The starting design was an antibody Fv set against a nuclear transport factor 2 family protein from Pseudomonadota, with its loops spread over a surface of helices and strands.

Target: MFKSFLIAISVTFFSLNAFADKASDKVAIEAAVNDYFQGQGEASKERLFRGFAAEHATMVGVVKDETGKEVIKSWKDMTSVLNKWASNKKPAGGDLDGEIISLNVVDDRLAVVLFRSTTRFYDALTLAKVNHEWKIIGKSYILQ

Starting design: VH: QVQLQESGPGLVKPSQTLSLTCSFSGFSIGRSMFPVGWIRQPSGKGLEWLAYIFQLDTKIYNPSLKSRLTISKDTSKNQVSLKITSVTAADTAVYFCARVKFGSEFYWGQGTLVTVSS VL: DIQMTQSTSSLSASVGDRVTITCRASQRIKSRLAWYQQKPGKAVKLLIYYTDKLASGVPSRFSGSGSGTDYTLTISSLQQEDFATYFCQQYYSFRFTFGQGTKLEIK

Backbone model:
């Protein structure tokens, strides 16, 4: 029976209950943005639902109506939005280019990301750490 | 076609610094949202991740090796480099570069053998 | 870090056999589990991702299952080209870790 050393080295507590350091948080946030953006291009349900807190996240965008006038459109629940993106029969594909313009984290629990696709849109994404996982809880966008 | 090609010294003496380069074609590491990095495999043993570098230059290092590792990228040459200082025989391995495609496949290079020997 | 254990390091089998290879994680990994095939001197090939999704171009005789901490790769009818080493890998954490491998040898 190895003694107390195994219990003290259960400082793996630290890794099991790890409050991720700042680098790990930034990485997880970038991964969630990647899951959203590449998941949309791939029509991947797994990636989309991994990136968003789908039942609680919202989306607001400035879009054009049928006459070309800009209007604000809101979606209260991303679940149906993500299912629609995942059902796309002609998806753009994976490996899409995009740019995280900025990423800021507060209290190791809340983040804001400014993101752009190459030619289509700009996003402001709000993310939160929920049960040790970073999830997108809000997307606001404008067209380029 | 996405391609990754490792380049390394083949043989390194103990206590020296091992330097590796991965050249990419078929995508631009400056415009890609996918992290890139390094994995190694000692002969007859398992795979061990070493380091990754992300779009905003966030770097993740294997904690057991972190003090000896440096990863960097050169977007103008479309290359990622890894340095391992103070090498020993335990660092003898095949070194692979990889592009991490979250939730799906990884693109792997073919690997380059590095032997640490007197 | 999350440790991945393949309890069998070597397994002998004949062409046509059904083969099962297991992998256990030191904590739950929410099905973020991949299987790779590696032949001597060859690049690593992805077989299965997300526990049970077949990678592009992989024959349907390969399948995966599992949940929580326990995961399984199955080859339903072994072919000559399937003699290789098989690794599991978790990607739940960005500190990716691999099982030590199971070498599948011809009997």
């Amino acid at each position: 029976m190895f003694k107390s050393f195994l219990i003290a080295i259960s400082v793996t507590f630290f890794s099991l209950n790890a409050f991720a350091d700042k680098a790990s948080d930034k990485v997880a946030i970038e991964a969630a943005v990647n899951d959203y953006f590449q998941g949309q291009g791939e029509a991947s349900k797994e990636r989309l639902f991994r990136g968003f807190a789908a039942e609680h996240a919202t989306m607001v965008g400035v879009v054009k109506d049928e006459t070309g006038k800009e209007v604000i459109k809101s979606w209260k629940d991303m679940t149906s939005v993500l299912n629609k993106w995942a059902s796309n029969k002609k998806p753009a594909g994976g490996d899409l280019d995009g740019e995280i313009i900025s990423l800021n984290v507060v209290d190791d629990r809340l983040a804001v990301v400014l993101f752009r696709s190459t030619t289509r849109f700009y996003d402001a994404l709000t993310l939160a750490k929920v049960n040790h996982e970073w999830k997108i809880i809000g997307k606001s966008y404008i067209l380029q | 076609q996405v391609q990754l090609q490792e380049s390394g010294p083949g043989l390194v003496k103990p206590s020296q610094t091992l330097s590796l380069t991965c050249s990419f074609s078929g995508f631009s590491i400056g415009r890609s949202m996918f992290p890139v990095g390094w994995i190694r495999q000692p002969s007859g043993k398992g795979l061990e991740w070493l380091a990754y570098i992300f779009q905003l230059d966030t770097k993740i290092y294997n904690p057991s090796l972190k003090s000896r590792l440096t990863i960097s990228k050169d977007t103008s040459k479309n290359q990622v480099s890894l340095k391992i200082t103070s090498v020993t025989a335990a660092d003898t391995a095949v070194y692979f570069c990889a592009r991490v495609k979250f939730g799906s496949e990884f693109y792997w290079g073919q690997g380059t053998l590095v032997t640490v020997s007197s | 870090d999350i440790q991945m254990t393949q309890s069998t390091s070597s397994l002998s089998a004949s062409v046509g056999d059904r083969v099962t290879i297991t992998c256990r994680a030191s904590q739950r990994i929410k099905s973020r589990l991949a299987w790779y095939q590696q032949k001597p001197g060859k690049a690593v090939k992805l077989l299965i991702y997300y526990t049970d999704k077949l990678a592009s171009g992989v024959p349907s005789r390969f399948s995966g299952s599992g949940s929580g901490t326990d995961y399984t790769l199955t080859i339903s009818s072994l072919q000559q080209e399937d003699f290789a080493t098989y690794f599991c890998q978790q990607y739940y954490s960005f500190r990716f870790t691999f099982g030590q491998g199971t070498k599948l040898e011809i009997k």

Residues are numbered sequentially along each chain. Heavy Met33 sat among target Val33, Asn34, Phe37, Gly98 and Phe115, while heavy Gln55 hydrogen-bonded to the backbone of a target strand. Heavy Phe54, heavy Ile60 and light Phe94 gathered around target Val27, and heavy Arg99 paired with target Asp95. The light chain also reached target Glu46, Arg50 and Glu133. All structures, gains, losses and ties described here were computed, not measured.

The first mutant, light Y91S, replaced a tyrosine that only grazed target Arg50. The predicted interaction with the target was essentially unaffected, and the starting design remained the reference. Serine made no lasting contact, and heavy Met33 lost its backbone hydrogen bond to target Asn34. The ring had probably contributed little.

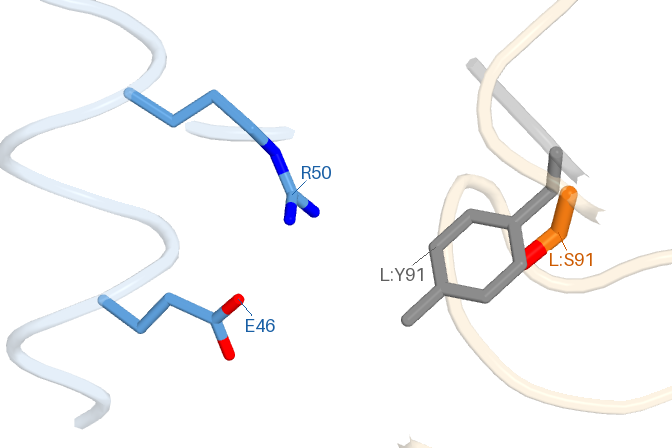
Light Y91S near target Glu46 and Arg50, with the old side chain gray, the new one orange and target residues blue. These views use one predicted model apiece and draw its polar contacts as dashes; the text goes by what most predictions agree on, which may be fewer bonds.

Light K30G removed a lysine that formed a salt bridge with target Glu133. Predicted affinity was about the same, and the substitution was not kept. Glycine had no steady partner, and heavy Thr58 slipped off target Val27. The bridge seemed dispensable, perhaps because pairing the charges barely repaid the cost of stripping away their water.

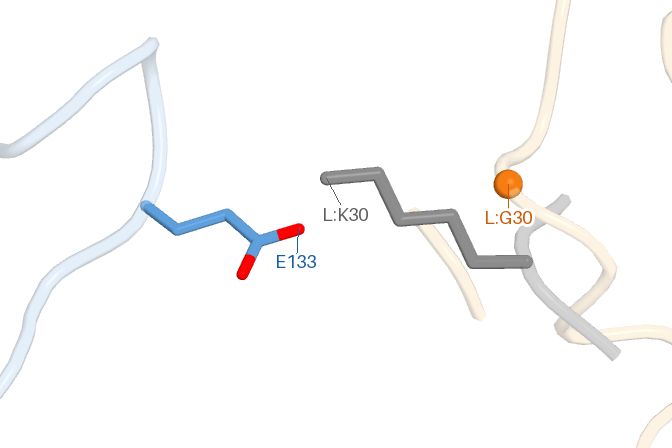
Light K30G with target Glu133.

Heavy F34D/T58S/F102Y came together with light R32F. Heavy Phe34 had rested on target Asn34, Gln38 and Asp95, and heavy Thr58 on target Ala23 and Val27. Heavy Phe102 had touched target Ala31 and Asn34, with a backbone hydrogen bond to Arg47, while light Arg32 lay against target Arg50. The takeaway was that predicted binding improved, and this mutant became the reference.

Heavy Asp34 hydrogen-bonded to target Asn34, despite sitting near the like charge of target Asp95. Heavy Ser58 hydrogen-bonded to target Glu30, and heavy Tyr102 made only glancing contacts. Light Phe32 covered target Glu46 and Arg50. Elsewhere, heavy Met33, Gln55 and Leu56 gained contacts, and the light Lys30 bridge opened. The new hydrogen bonds and relief of the repulsion between arginines may have helped, but no substitution could be credited alone.

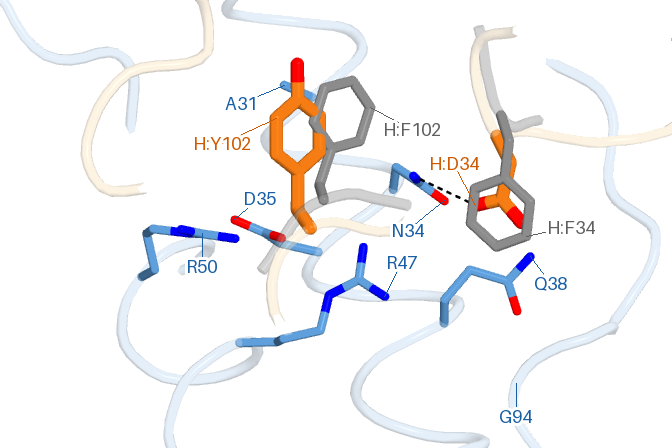
Heavy F34D/F102Y with target Ala31, Asn34, Gln38, Arg47 and Arg50.

Heavy Q55L changed a glutamine that hydrogen-bonded to the backbone of target Gly98 and Ile100, touched Glu99 and made a backbone hydrogen bond with Glu30. When it entered the reference, predicted binding declined sharply, and it was discarded. The mutant could not be placed on the target with confidence. Leucine's side chain cannot form hydrogen bonds, which suggested that the amide had been anchoring the loop to the strand.

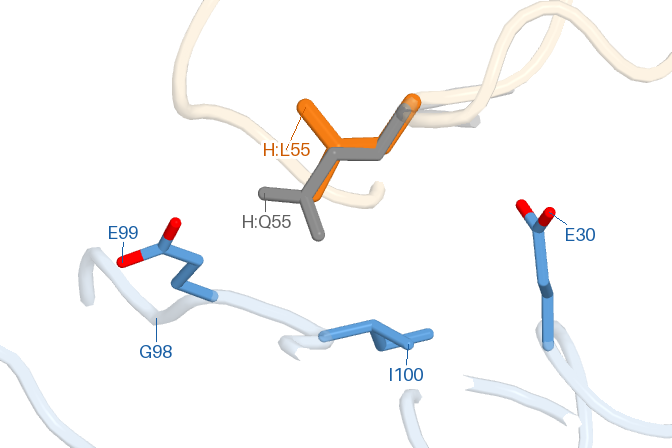
Heavy Q55L with target Glu30, Gly98, Glu99 and Ile100.

Heavy I60V trimmed an isoleucine that leaned on target Val27. The modelled interaction was largely unaffected, so isoleucine stayed. Valine reached the same target residue, and the extra carbon was apparently unnecessary.

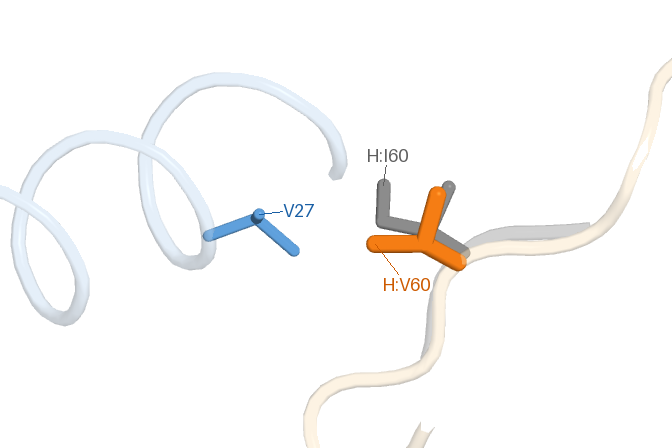
Heavy I60V with target Val27.

Light F94V replaced a ring lying across target Val27 and Ala28. Predicted affinity improved, and the mutant became the reference. Valine kept only the contact with target Val27, and light Lys30 regained its bridge to target Glu133. A smaller side chain may have let the light chain settle better, but the contacts did not clearly explain the gain, since that bridge had earlier seemed dispensable.

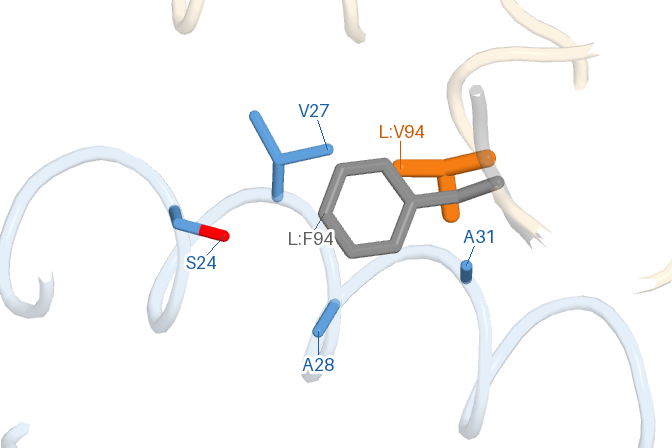
Light F94V with target Ser24, Val27, Ala28 and Ala31.

Heavy F54M/S104M/Y107D was combined with light F32Q. Heavy Phe54 had covered target Val27 and Glu30, heavy Ser104 had brushed target Glu42, and heavy Tyr107 had packed against and hydrogen-bonded to target Asp95. Light Phe32 had lain on target Glu46 and Arg50. The upshot was that computed binding held steady, and none of these substitutions was kept.

Heavy Met54 preserved the ring's contacts, heavy Met104 and Asp107 had no stable target partners, and light Gln32 hydrogen-bonded to target Arg50. Packing grew around target Val27 and Ala28, while heavy Lys101 and light Tyr91 lost hydrogen bonds. Either each change was tolerated, or gains and losses cancelled.

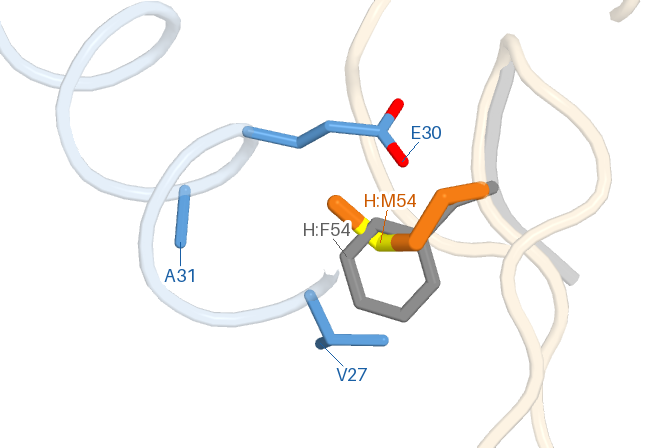
Heavy F54M with target Val27, Glu30 and Ala31.

Heavy R31D reversed the charge of an arginine that lay along target Asp97 and shared a backbone-to-backbone hydrogen bond with target Gly98. With this substitution in the reference, predicted binding fell steeply, so arginine was retained. The new aspartate sat close to target Asp97, and the backbone bond was gone. Repulsion between the carboxylates was the likely cause.

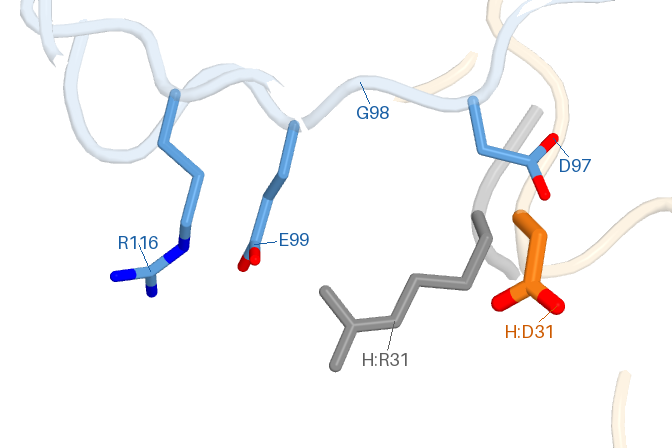
Heavy R31D with target Asp97, Gly98, Glu99 and Arg116.

Heavy M33L altered the methionine nestled among target Val33, Asn34, Phe37, Gly98, Ile100 and Phe115. The predicted interaction benefited, and this mutant became the reference. Leucine kept all those neighbours except target Gly98, and it preserved the backbone hydrogen bond to target Asn34. No new contact accounted for the gain, though a branched, less flexible side chain may have suited this largely hydrophobic pocket better.

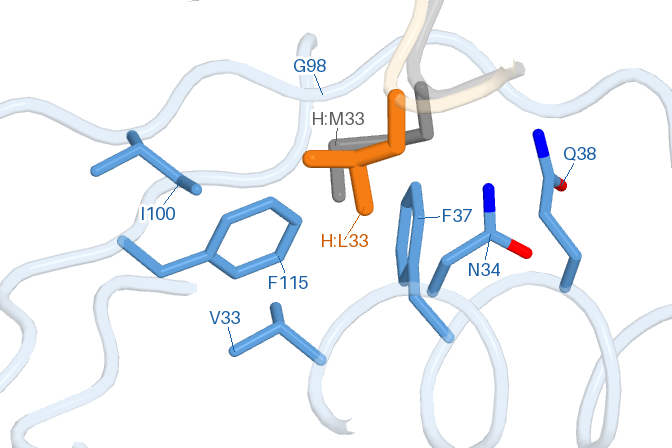
Heavy M33L with target Val33, Asn34, Phe37, Ile100 and Phe115.

Heavy R31E/L56Y/K101Q/Y107K spanned all three heavy loops. Heavy Arg31 had formed a salt bridge with target Asp97, and heavy Leu56 had touched target Lys26, Glu30, Ile100 and Leu103. Heavy Lys101 had engaged target Gly94 and Asp95, the latter shared with heavy Tyr107. Predicted affinity was severely compromised, and the reference stood. No reliable arrangement of the complex emerged. An acid at heavy position 31 may again have been repelled by target Asp97, but the other substitutions could also have contributed.

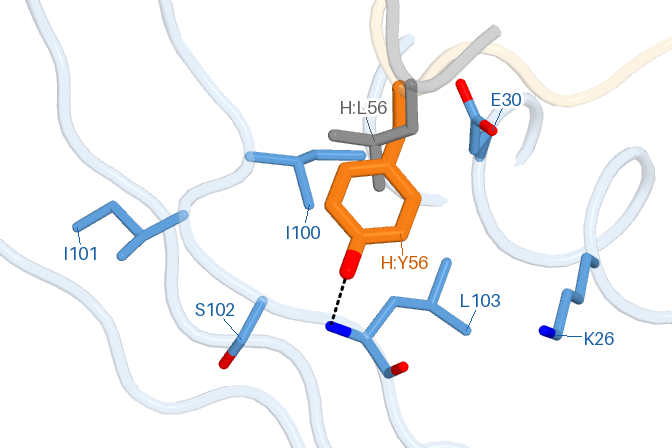
Heavy L56Y with target Lys26, Glu30, Ile100 and Leu103.

Heavy Q55Y put a ring in place of the glutamine that bonded to the backbone of target Gly98 and Ile100. The takeaway was that modelled binding deteriorated greatly, and glutamine stayed. Tyrosine lay against target Glu99 and Ile100 and kept the backbone bond with Glu30, but the hydrogen bonds to the strand disappeared. Heavy Tyr107 also left target Asp95, and light Lys53 lost its packing against target Glu46. Together with the leucine mutant, this suggested that packing could not replace the amide's hydrogen bonds.

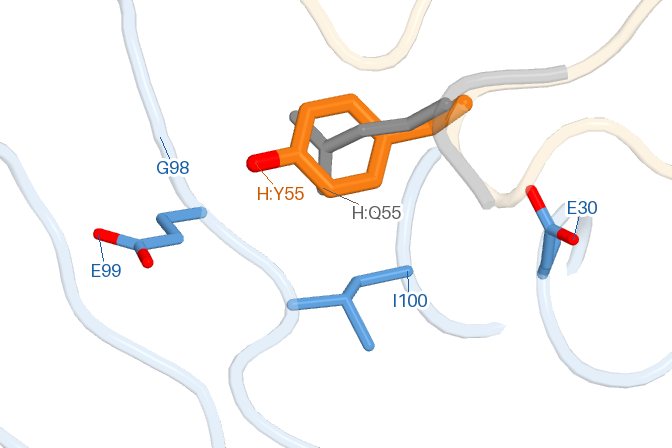
Heavy Q55Y with target Glu30, Gly98, Glu99 and Ile100.

Light F32G removed the ring resting on target Arg50. When it was introduced into the reference, predicted binding dropped heavily, and it was not kept. Glycine made no persistent contact, light Tyr91 lost its backbone hydrogen bond to target Arg50, and heavy Tyr107 and light Lys53 lost packing. Since glutamine had been tolerated here alongside other substitutions, the position probably needed a side chain able to engage target Arg50, aromatic or otherwise. Glycine may also have loosened the loop.

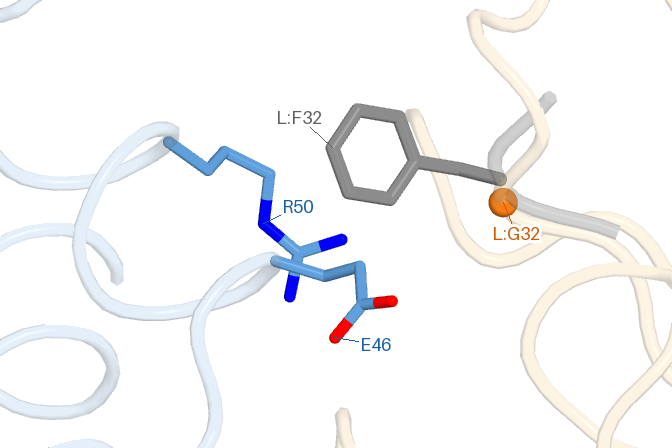
Light F32G with target Glu46 and Arg50.

Heavy D34N neutralized the aspartate that hydrogen-bonded to target Asn34 and lay near target Asp95. The computed interaction suffered badly, so aspartate remained. The new asparagine merely skimmed target Asn34, Gln38, Gly94 and Asp95. Heavy Lys101 lost its bond to target Gly94, and heavy Tyr107 its hold on target Asp95. Any relief from repulsion was apparently outweighed. The carboxylate may have been the better hydrogen-bond acceptor, or may have helped to position the third heavy loop.

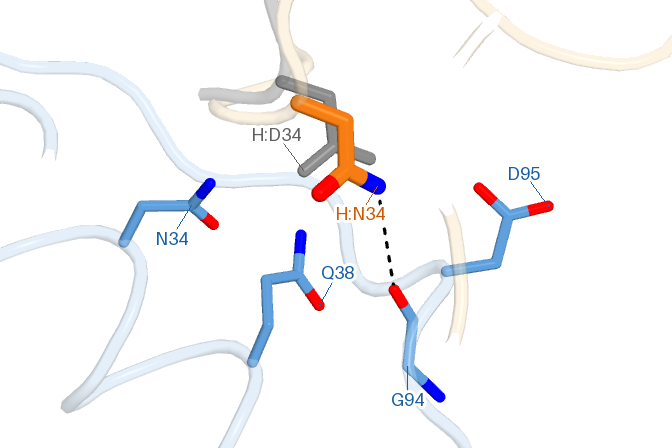
Heavy D34N with target Asn34, Gln38, Gly94 and Asp95.

Heavy Y102D replaced a tyrosine that by then rested against target Asn34 and Arg47. Predicted affinity was strongly compromised, and the reference was unchanged. Aspartate still touched target Arg47 and formed a salt bridge with Arg50, but it also approached target Asp35. Heavy Lys101 gained a bridge to target Glu42, while heavy Tyr107 and light Lys53 lost contacts. Repulsion and lost packing probably cost more than the new ion pairs returned.

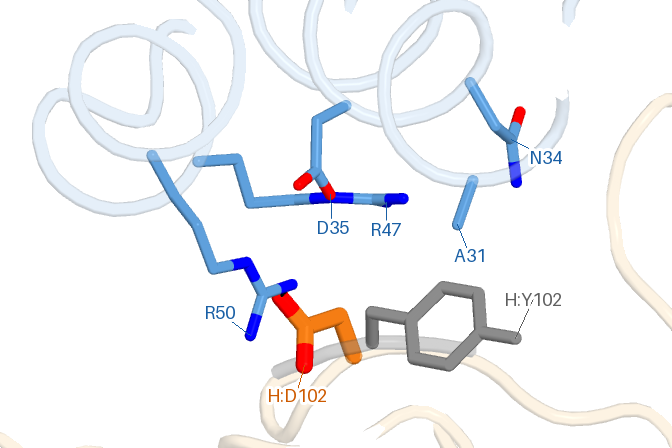
Heavy Y102D with target Asn34, Asp35, Arg47 and Arg50.

The best design overall carried heavy M33L/F34D/T58S/F102Y and light R32F/F94V. It was predicted to bind far better than the starting design, and its interface was modelled with confidence.

Final design: VH: QVQLQESGPGLVKPSQTLSLTCSFSGFSIGRSLDPVGWIRQPSGKGLEWLAYIFQLDSKIYNPSLKSRLTISKDTSKNQVSLKITSVTAADTAVYFCARVKYGSEFYWGQGTLVTVSS VL: DIQMTQSTSSLSASVGDRVTITCRASQRIKSFLAWYQQKPGKAVKLLIYYTDKLASGVPSRFSGSGSGTDYTLTISSLQQEDFATYFCQQYYSVRFTFGQGTKLEIK

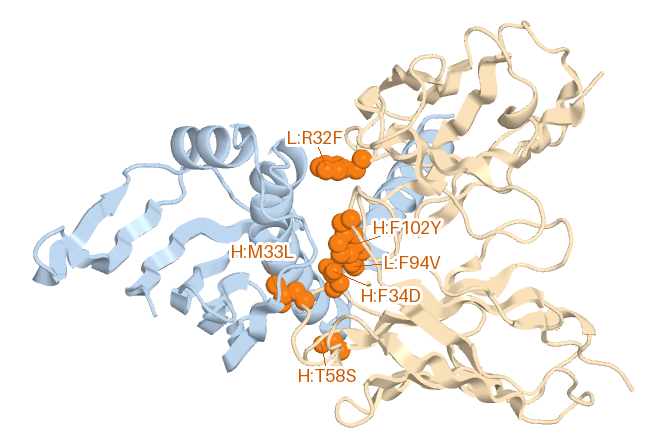
The whole final complex, with the target pale blue, the binder pale orange and side chains that differ from the start as orange spheres.

The predictions favored a binder anchored through its heavy chain. They preferred leucine at heavy 33 in the pocket lined by target Val33, Phe37, Ile100 and Phe115, glutamine at heavy 55 against the strand backbone, and arginine at heavy 31 beside target Asp97. Around target Asn34, they favored aspartate over asparagine at heavy 34 and a ring over an acid at heavy 102. On the light chain, they favored an uncharged side chain at position 32 that could reach target Arg50, and a compact hydrophobic one at position 94 against target Val27. Light 30, light 91 and heavy 60 tolerated the smaller residues tried. The changes to avoid were acids facing target Asp97 or Asp35, glycine at light 32, and any loss of the side-chain hydrogen bonds at heavy 34 and 55.